# Substitutions in a minibinder against an archaeal ArsR family regulator

The target is an ArsR family transcriptional regulator from a Candidatus Bathyarchaeota archaeon, and the sequence used may represent just one domain of it.

Target sequence: MEIEEVFSSKPRMKILRLVARLGALNVSDIARRIKLNYSTTNQHLKLLEAEGILQQRVYGRIRIYRFNDGAPKAIAVKNLIETWEQNK

The starting design is a minibinder of 65 residues: SKEAERVFKAFLKEHKKAKSKKEKDKIIEDTLTFAVDAVMGAKEEKVILEIAKSGQEYMKIMMNQ

Predicted complex (target, then binder):
């Protein structure tokens, strides 16, 4: 199994679930919460942005990631996660 | 799509067979992972929406059992 397959699958889901739950977070906050280093976390975020799932928003020196609510694929992913998060 | 539906049905079957809450919860989590992967791999908006709707329906069924 290639290292990239292992890393891309598991960290990707952790990031998506976290951003769906909390709305928007910066890279450092995401890295800390999923217990992954900054560089690897940033790589996953850039891939998710390139895929149109997440988008970066900049407010001065603060860069955050949130779901790209204008894209059908991103909306579908967010809705699936939200359904799962509703346990009761 | 028909392919995603077959996989969702298989997850539901495994969920019904599972004996512990821990196993059942893991199957639901795996269903979510599959559904997200399938949505991200789909090209057409129609297919995306079909997979998402089916995934939501099957997860709701499992969570209510």
């Amino acid at each position: 199994m290639e290292i990239e397959e292992v890393f891309s699958s598991k960290p990707r889901m952790k990031i998506l679930r976290l951003v769906a739950r909390l709305g928007a977070l910066n890279v450092s906050d995401i890295a800390r919460r999923i217990k992954l280093n900054y560089s690897t976390t940033n790589q996953h975020l850039k891939l998710l942005e390139a895929e149109g799932i997440l988008q970066q928003r900049v407010y001065g020196r603060i860069r955050i990631y949130r779901f790209n609510d204008g894209a059908p694929k991103a909306i579908a992913v967010k809705n699936l996660i939200e359904t799962w998060e509703q346990n009761k | 799509s028909k392919e995603a539906e077959r996989v969702f049905k298989a997850f539901l079957k495994e969920h019904k067979k599972a004996k512990s809450k821990k196993e059942k919860d893991k199957i639901i989590e795996d269903t979510l992972t599959f559904a997200v992967d399938a949505v991200m791999g789909a090209k057409e908006e129609k297919v995306i929406l079909e997979i998402a709707k089916s995934g939501q329906e099957y997860m709701k069924i499992m969570m209510n059992q």

All structures and binding outcomes described here are computed predictions rather than measurements.

The binder rests its second and third helices against a mostly helical surface. From helix 2, Leu32, Ala35, Val36 and Val39 cover a nonpolar patch formed by target Met13, Ala76, Val77, Leu80, Ile81 and Trp84. Binder Glu29 and Asp37 form salt bridges with target Arg17 and Arg12, respectively, while binder Met40 lies against target Arg12 and Ile53. After a connecting loop, helix 3 runs back along the target from Pro72 to Trp84.

Each candidate is made from the running best, initially the starting design, and compared with it. Substitutions are carried forward only when they improve the prediction.

Candidate 1. L32Y replaces a helix 2 leucine that nestles among target Met13, Leu80, Ile81 and Trp84. Predicted binding is sharply reduced. No reliable pose emerges, so the new contacts are unknown, but the site probably has little room for a larger ring with a polar hydroxyl.

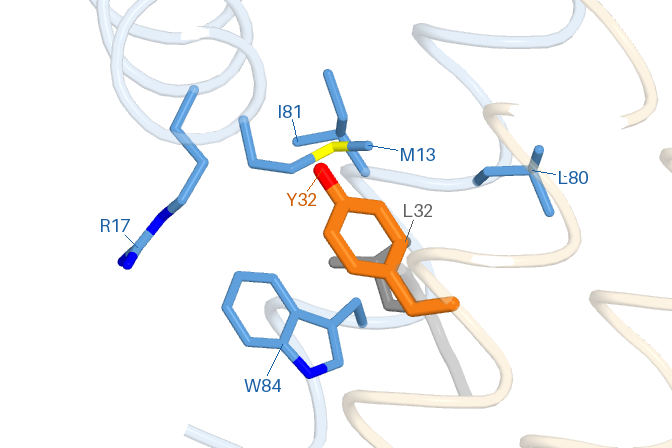
L32Y beside target Met13, Leu80, Ile81 and Trp84, with the old side chain in gray, the new one in orange and target residues in blue. Only one of the repeated predictions is pictured each time, with dashes for its possible hydrogen bonds; the text counts only contacts that most of the models share.

Candidate 2. M40F changes a helix 2 methionine that touches target Arg12 and Ile53 and makes a backbone hydrogen bond to Lys73. The modelled interaction gets weaker. Phenylalanine keeps those contacts and adds target Leu16, Leu48 and Glu51, while packing around target Trp84 shifts. More contacts need not mean a better fit, and the rigid ring may settle less comfortably than flexible methionine.

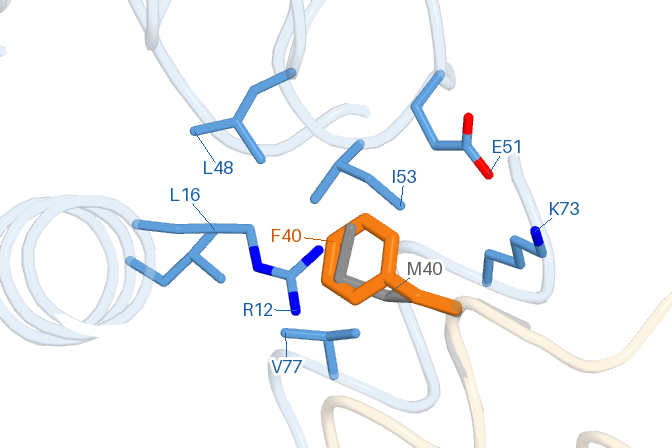
M40F with target Arg12, Leu16, Leu48, Glu51, Ile53 and Lys73.

Candidate 3. M63Q alters a methionine near the end of helix 3 that rests on target Thr83 and Trp84. Predicted binding is essentially unchanged, and the substitution is not kept. Glutamine hydrogen bonds to the backbone of both residues and touches target Asn87. These bonds may only repay the cost of taking water away from the amide.

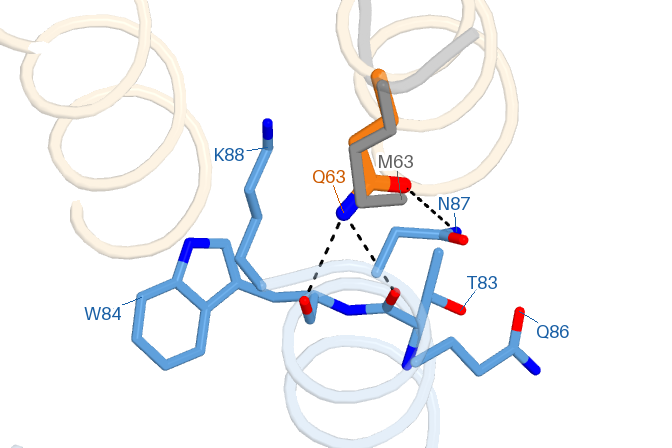
M63Q with target Thr83, Trp84 and Asn87.

Candidate 4. M40F/Q56V changes both the methionine beside target Arg12 and Ile53 and a helix 3 glutamine that contacts target Leu80 and hydrogen bonds to Thr83. The pair is predicted to be deleterious. The ring again reaches target Leu16 and Leu48, while valine touches Leu80 and Thr83 without the hydrogen bond. Since M40F is unfavorable alone, this says little about the valine.

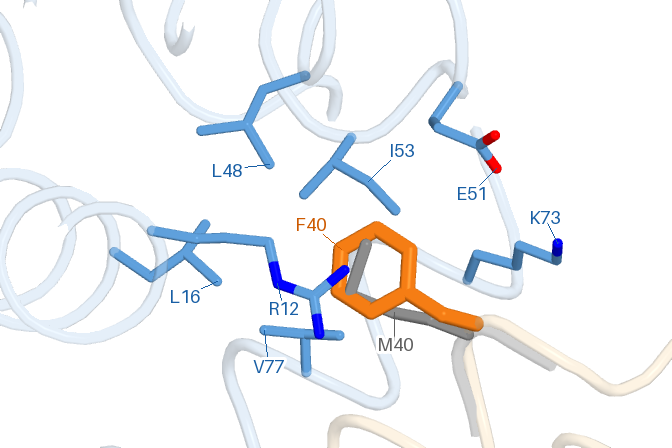
M40F, from M40F/Q56V, with target Arg12, Leu16, Leu48 and Ile53.

Candidate 5. M59S shortens a helix 3 side chain that spans target Leu80, Thr83 and Trp84. The modelled interaction becomes much weaker. Serine reaches only Trp84, the binder's other contacts with that ring rearrange, and binder Val39 and Ala52 leave target Ala76. A small polar group probably covers this nonpolar surface poorly.

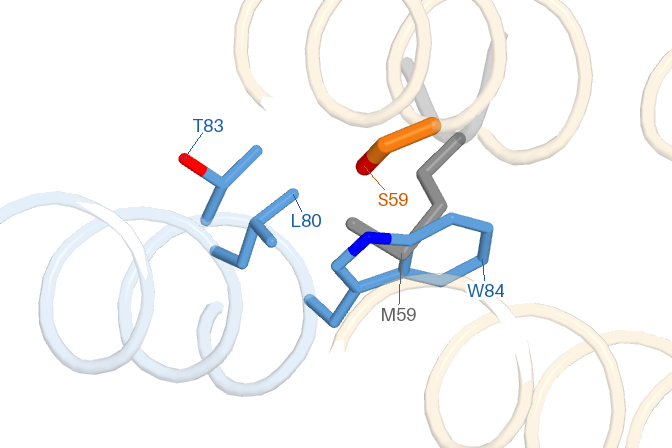
M59S with target Leu80, Thr83 and Trp84.

Candidate 6. M63A trims the helix 3 methionine lying on target Thr83 and Trp84 to a methyl group. Predicted binding is improved, making this the running best. Alanine touches only target Asn87. Binder Asp25 and Ile28 now meet target Trp84 as Met59 leaves it, and binder Met40 gains target Glu51. Because the longer glutamine is neutral here, the benefit may come from removing bulk so that the helices can settle.

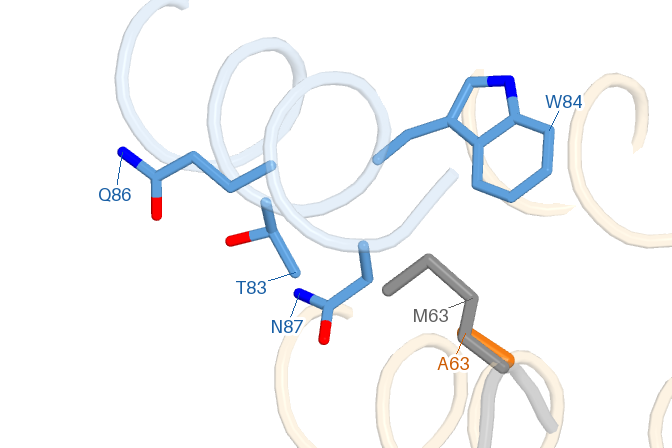
M63A with target Thr83, Trp84 and Asn87.

Candidate 7. M40F is now made on the design carrying M63A, where the methionine touches target Arg12, Glu51 and Ile53. The substitution is predicted to be strongly deleterious. The binder cannot be placed with confidence, leaving no contacts to explain the size of the drop.

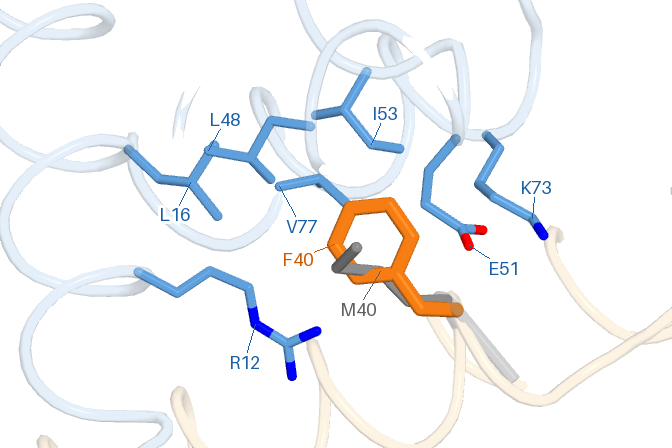
M40F, laid onto the earlier design's pose, with target Arg12, Glu51 and Ile53.

Candidate 8. Q56V, on its own, replaces the helix 3 glutamine that lies against target Leu80 and Thr83 and hydrogen bonds to the latter. The modelled interaction gets stronger, and the running best becomes Q56V/M63A. Valine keeps both neighbors, although the hydrogen bond goes and binder Ala52 loses target Leu80. A compact nonpolar group probably suits the leucine and the threonine's methyl better than an amide does. Any such benefit was hidden in candidate 4, which shows the value of separating paired substitutions.

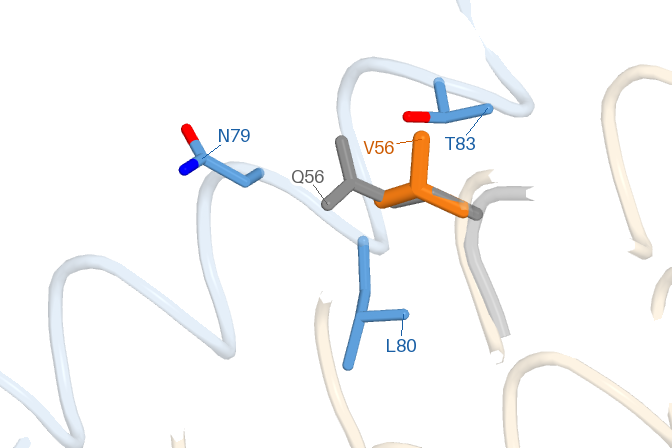
Q56V with target Asn79, Leu80 and Thr83.

Candidate 9. M40F is added to Q56V/M63A, again replacing the methionine next to target Arg12, Glu51 and Ile53. Predicted binding falls steeply. The ring gains target Leu16 and Leu48 but loses Glu51. Farther away, binder Asp25, Leu32 and Lys60 part from target Trp84, Met13 and Thr83, respectively, suggesting that accommodating the ring loosens the rest of the interface.

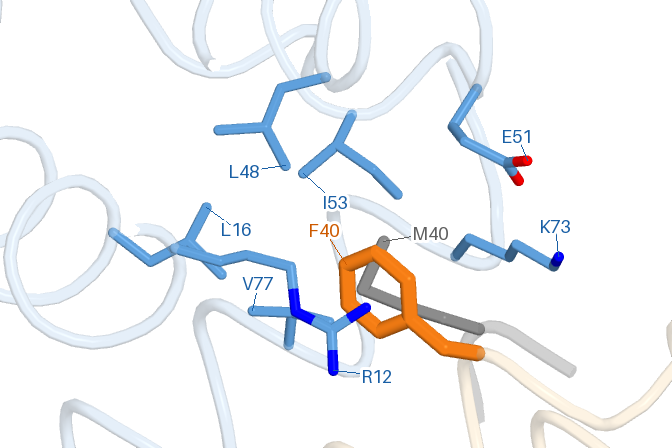
M40F with target Arg12, Leu16, Leu48, Glu51 and Ile53.

Candidate 10. A52N enlarges a helix 3 alanine that faces target Ala76. The modelled interaction is far weaker. Asparagine retains that contact and hydrogen bonds to target Asn79, but binder Val56 comes away from target Leu80. The helices may approach too closely here for a larger, polar side chain.

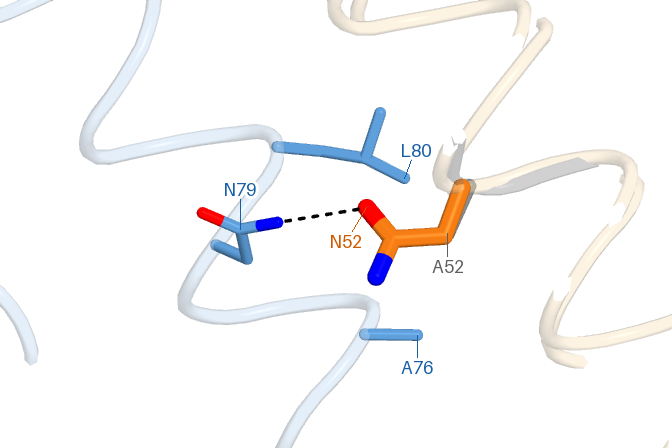
A52N with target Ala76, Asn79 and Leu80.

Candidate 11. A42Q changes the loop alanine that makes a backbone hydrogen bond to target Lys73. Predicted binding is greatly reduced. Glutamine finds no lasting contact, binder Val39 loses target Lys73 and Ala76, and the salt bridge from binder Glu29 to target Arg17 breaks. Even a backbone bond can depend on the side chain, perhaps through its effect on loop shape.

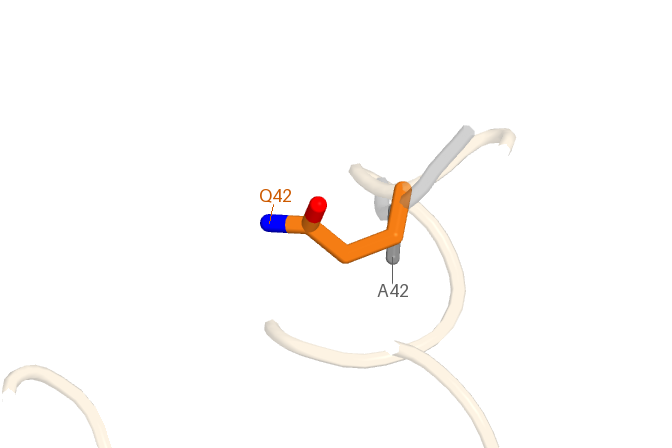
A42Q, with the old binder laid onto the new pose and no target residue close enough to draw.

Candidate 12. A38Y/M40F puts two rings on helix 2, replacing an alanine with no stable target contact and the methionine beside target Arg12, Glu51 and Ile53. The combination is predicted to be highly deleterious. The binder adopts a different pose, in which Tyr38 only grazes target Arg66 and Phe40 has no consistent partner. The added bulk may be responsible, though the tyrosine's share is unclear.

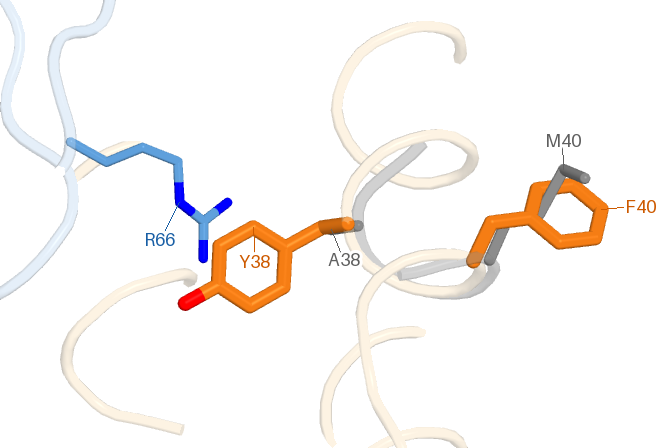
A38Y/M40F with target Arg66, the old binder laid onto the new pose.

Candidate 13. E45L removes the charge from a position early in helix 3 that touches target Pro72. Predicted binding is reduced. The pose changes, and leucine makes no sustained contact. The glutamate's modest packing does not by itself explain this.

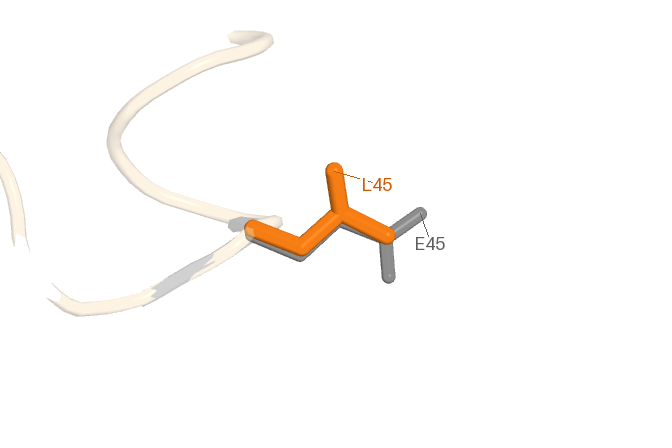
E45L, with the old binder laid onto the new pose and no target residue near enough to show.

Candidate 14. K60P replaces a helix 3 lysine that leans on target Thr83. The modelled interaction weakens markedly. Proline touches target Thr83 and Asn87, but binder Val36 and Val56 lose target Leu80, and binder Asp25 loses target Trp84. Proline lacks the backbone hydrogen that helps hold a helix together, so it probably distorts this one.

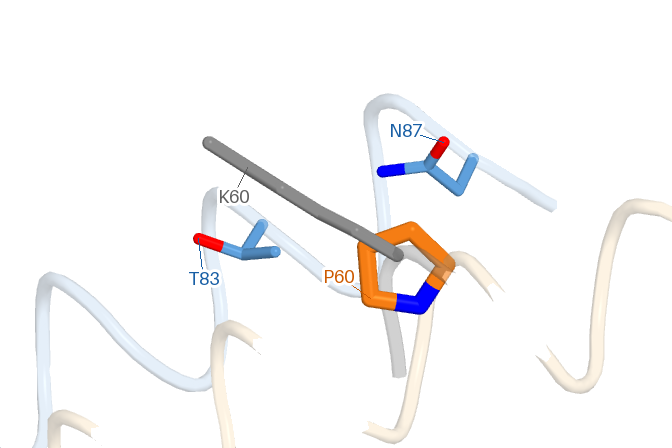
K60P with target Thr83 and Asn87.

Candidate 15. E45K reverses the charge of the helix 3 glutamate next to target Pro72. This is predicted to be deleterious. As with leucine, the binder shifts and the new side chain has no steady partner. Both results could reflect a preference for negative charge near target Lys73, although no salt bridge is seen there.

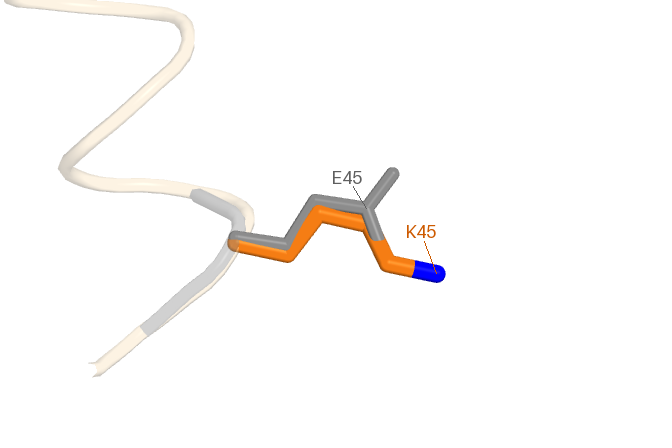
E45K, with the old binder laid onto the new pose and no target residue within drawing range.

Candidate 16. M40F/A63Q changes the methionine against target Arg12, Glu51 and Ile53 together with the alanine against target Asn87. Predicted binding is much reduced. The ring reaches target Leu16 and Leu48, and glutamine hydrogen bonds to the backbone of target Thr83 and Trp84. As in candidate 9, binder Asp25 and Leu32 lose target Trp84 and Met13, respectively, so M40F could account for much of the decline.

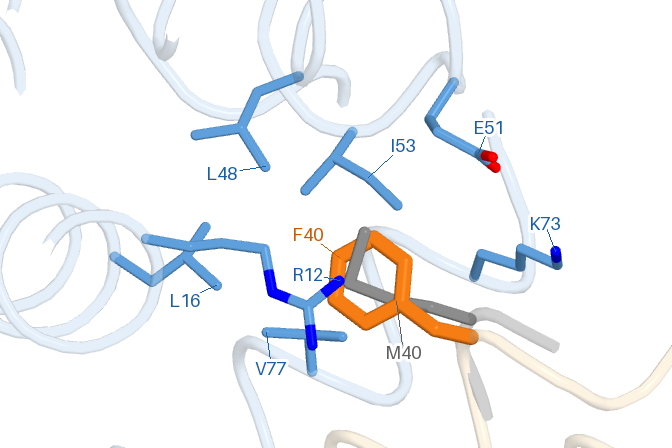
M40F, from M40F/A63Q, with target Arg12, Leu16, Leu48 and Ile53.

Candidate 17. E29Y/M59L replaces the helix 2 glutamate that pairs with target Arg17 and touches Trp84, along with the helix 3 methionine on target Leu80 and Thr83. The pair is predicted to be beneficial, and both substitutions join the running best. Tyrosine hydrogen bonds to Arg17 and lies against both it and Trp84, which binder Asp25 and Ile28 no longer touch. Leucine contacts only Thr83. The ring plausibly adds packing while preserving a polar link, but neither substitution is tested alone, so neither can take the credit.

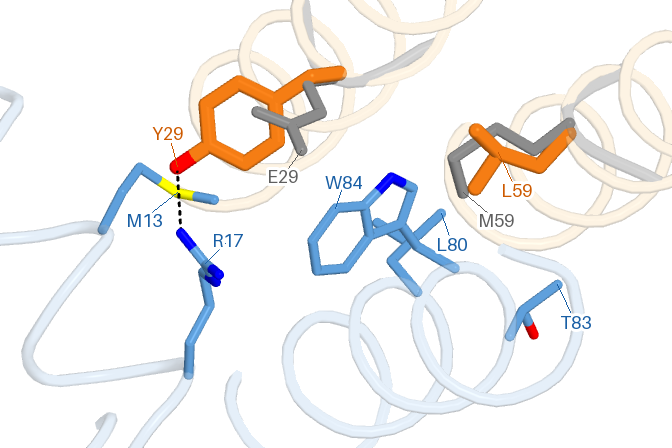
E29Y/M59L with target Arg17, Leu80, Thr83 and Trp84.

Candidate 18. M40Y replaces the helix 2 methionine, which now touches target Arg12 and Ile53 and retains its backbone bond to Lys73. The modelled interaction gets far weaker. The binder sits differently, and Tyr40 has no persistent target contact. As with phenylalanine, the ring probably fits poorly, and burying a hydroxyl may add a further cost.

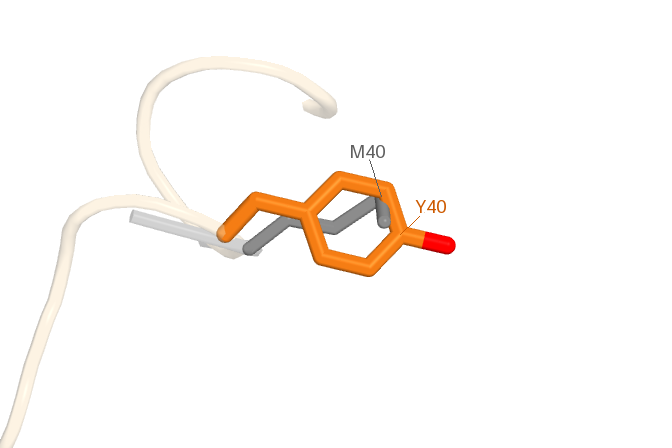
M40Y, with the old binder laid onto the new pose and no target residue close enough to appear.

The best design overall is candidate 17, which carries E29Y/Q56V/M59L/M63A. Its predicted binding is greatly improved over the start, and its interface is modelled with confidence.

Final sequence: SKEAERVFKAFLKEHKKAKSKKEKDKIIYDTLTFAVDAVMGAKEEKVILEIAKSGVEYLKIMANQ

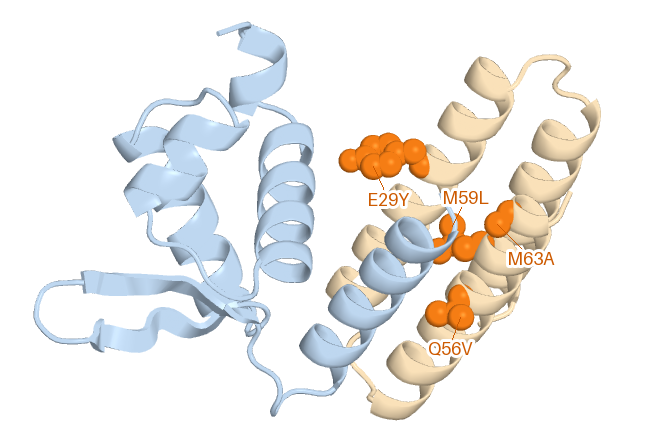
The final complex, with the target in pale blue, the binder in pale orange and the E29Y/Q56V/M59L/M63A side chains as orange spheres.

For this target, the predictions favor a binder whose aliphatic Leu32, Ala35, Val36 and Val39 cover the nonpolar patch around target Met13, Val77 and Leu80. At one end, they favor flexible Met40, small Ala42 and acidic Glu45 on the binder, with Asp37 and Ile48 retained against target Arg12 and Lys73. Along binder helix 3, they favor alanine at 52 and 63 and a compact nonpolar valine at 56. A sizeable hydrophobic residue appears to suit position 59, with leucine favored in combination with Tyr29, which bridges target Arg17 and Trp84.

The predictions disfavor aromatic rings at binder positions 32 and 40, larger polar residues at 42 and 52, leucine or lysine at 45, serine at 59 and proline at 60. They appear to reward side chains that let both helices stay seated more than those that add a local contact or hydrogen bond.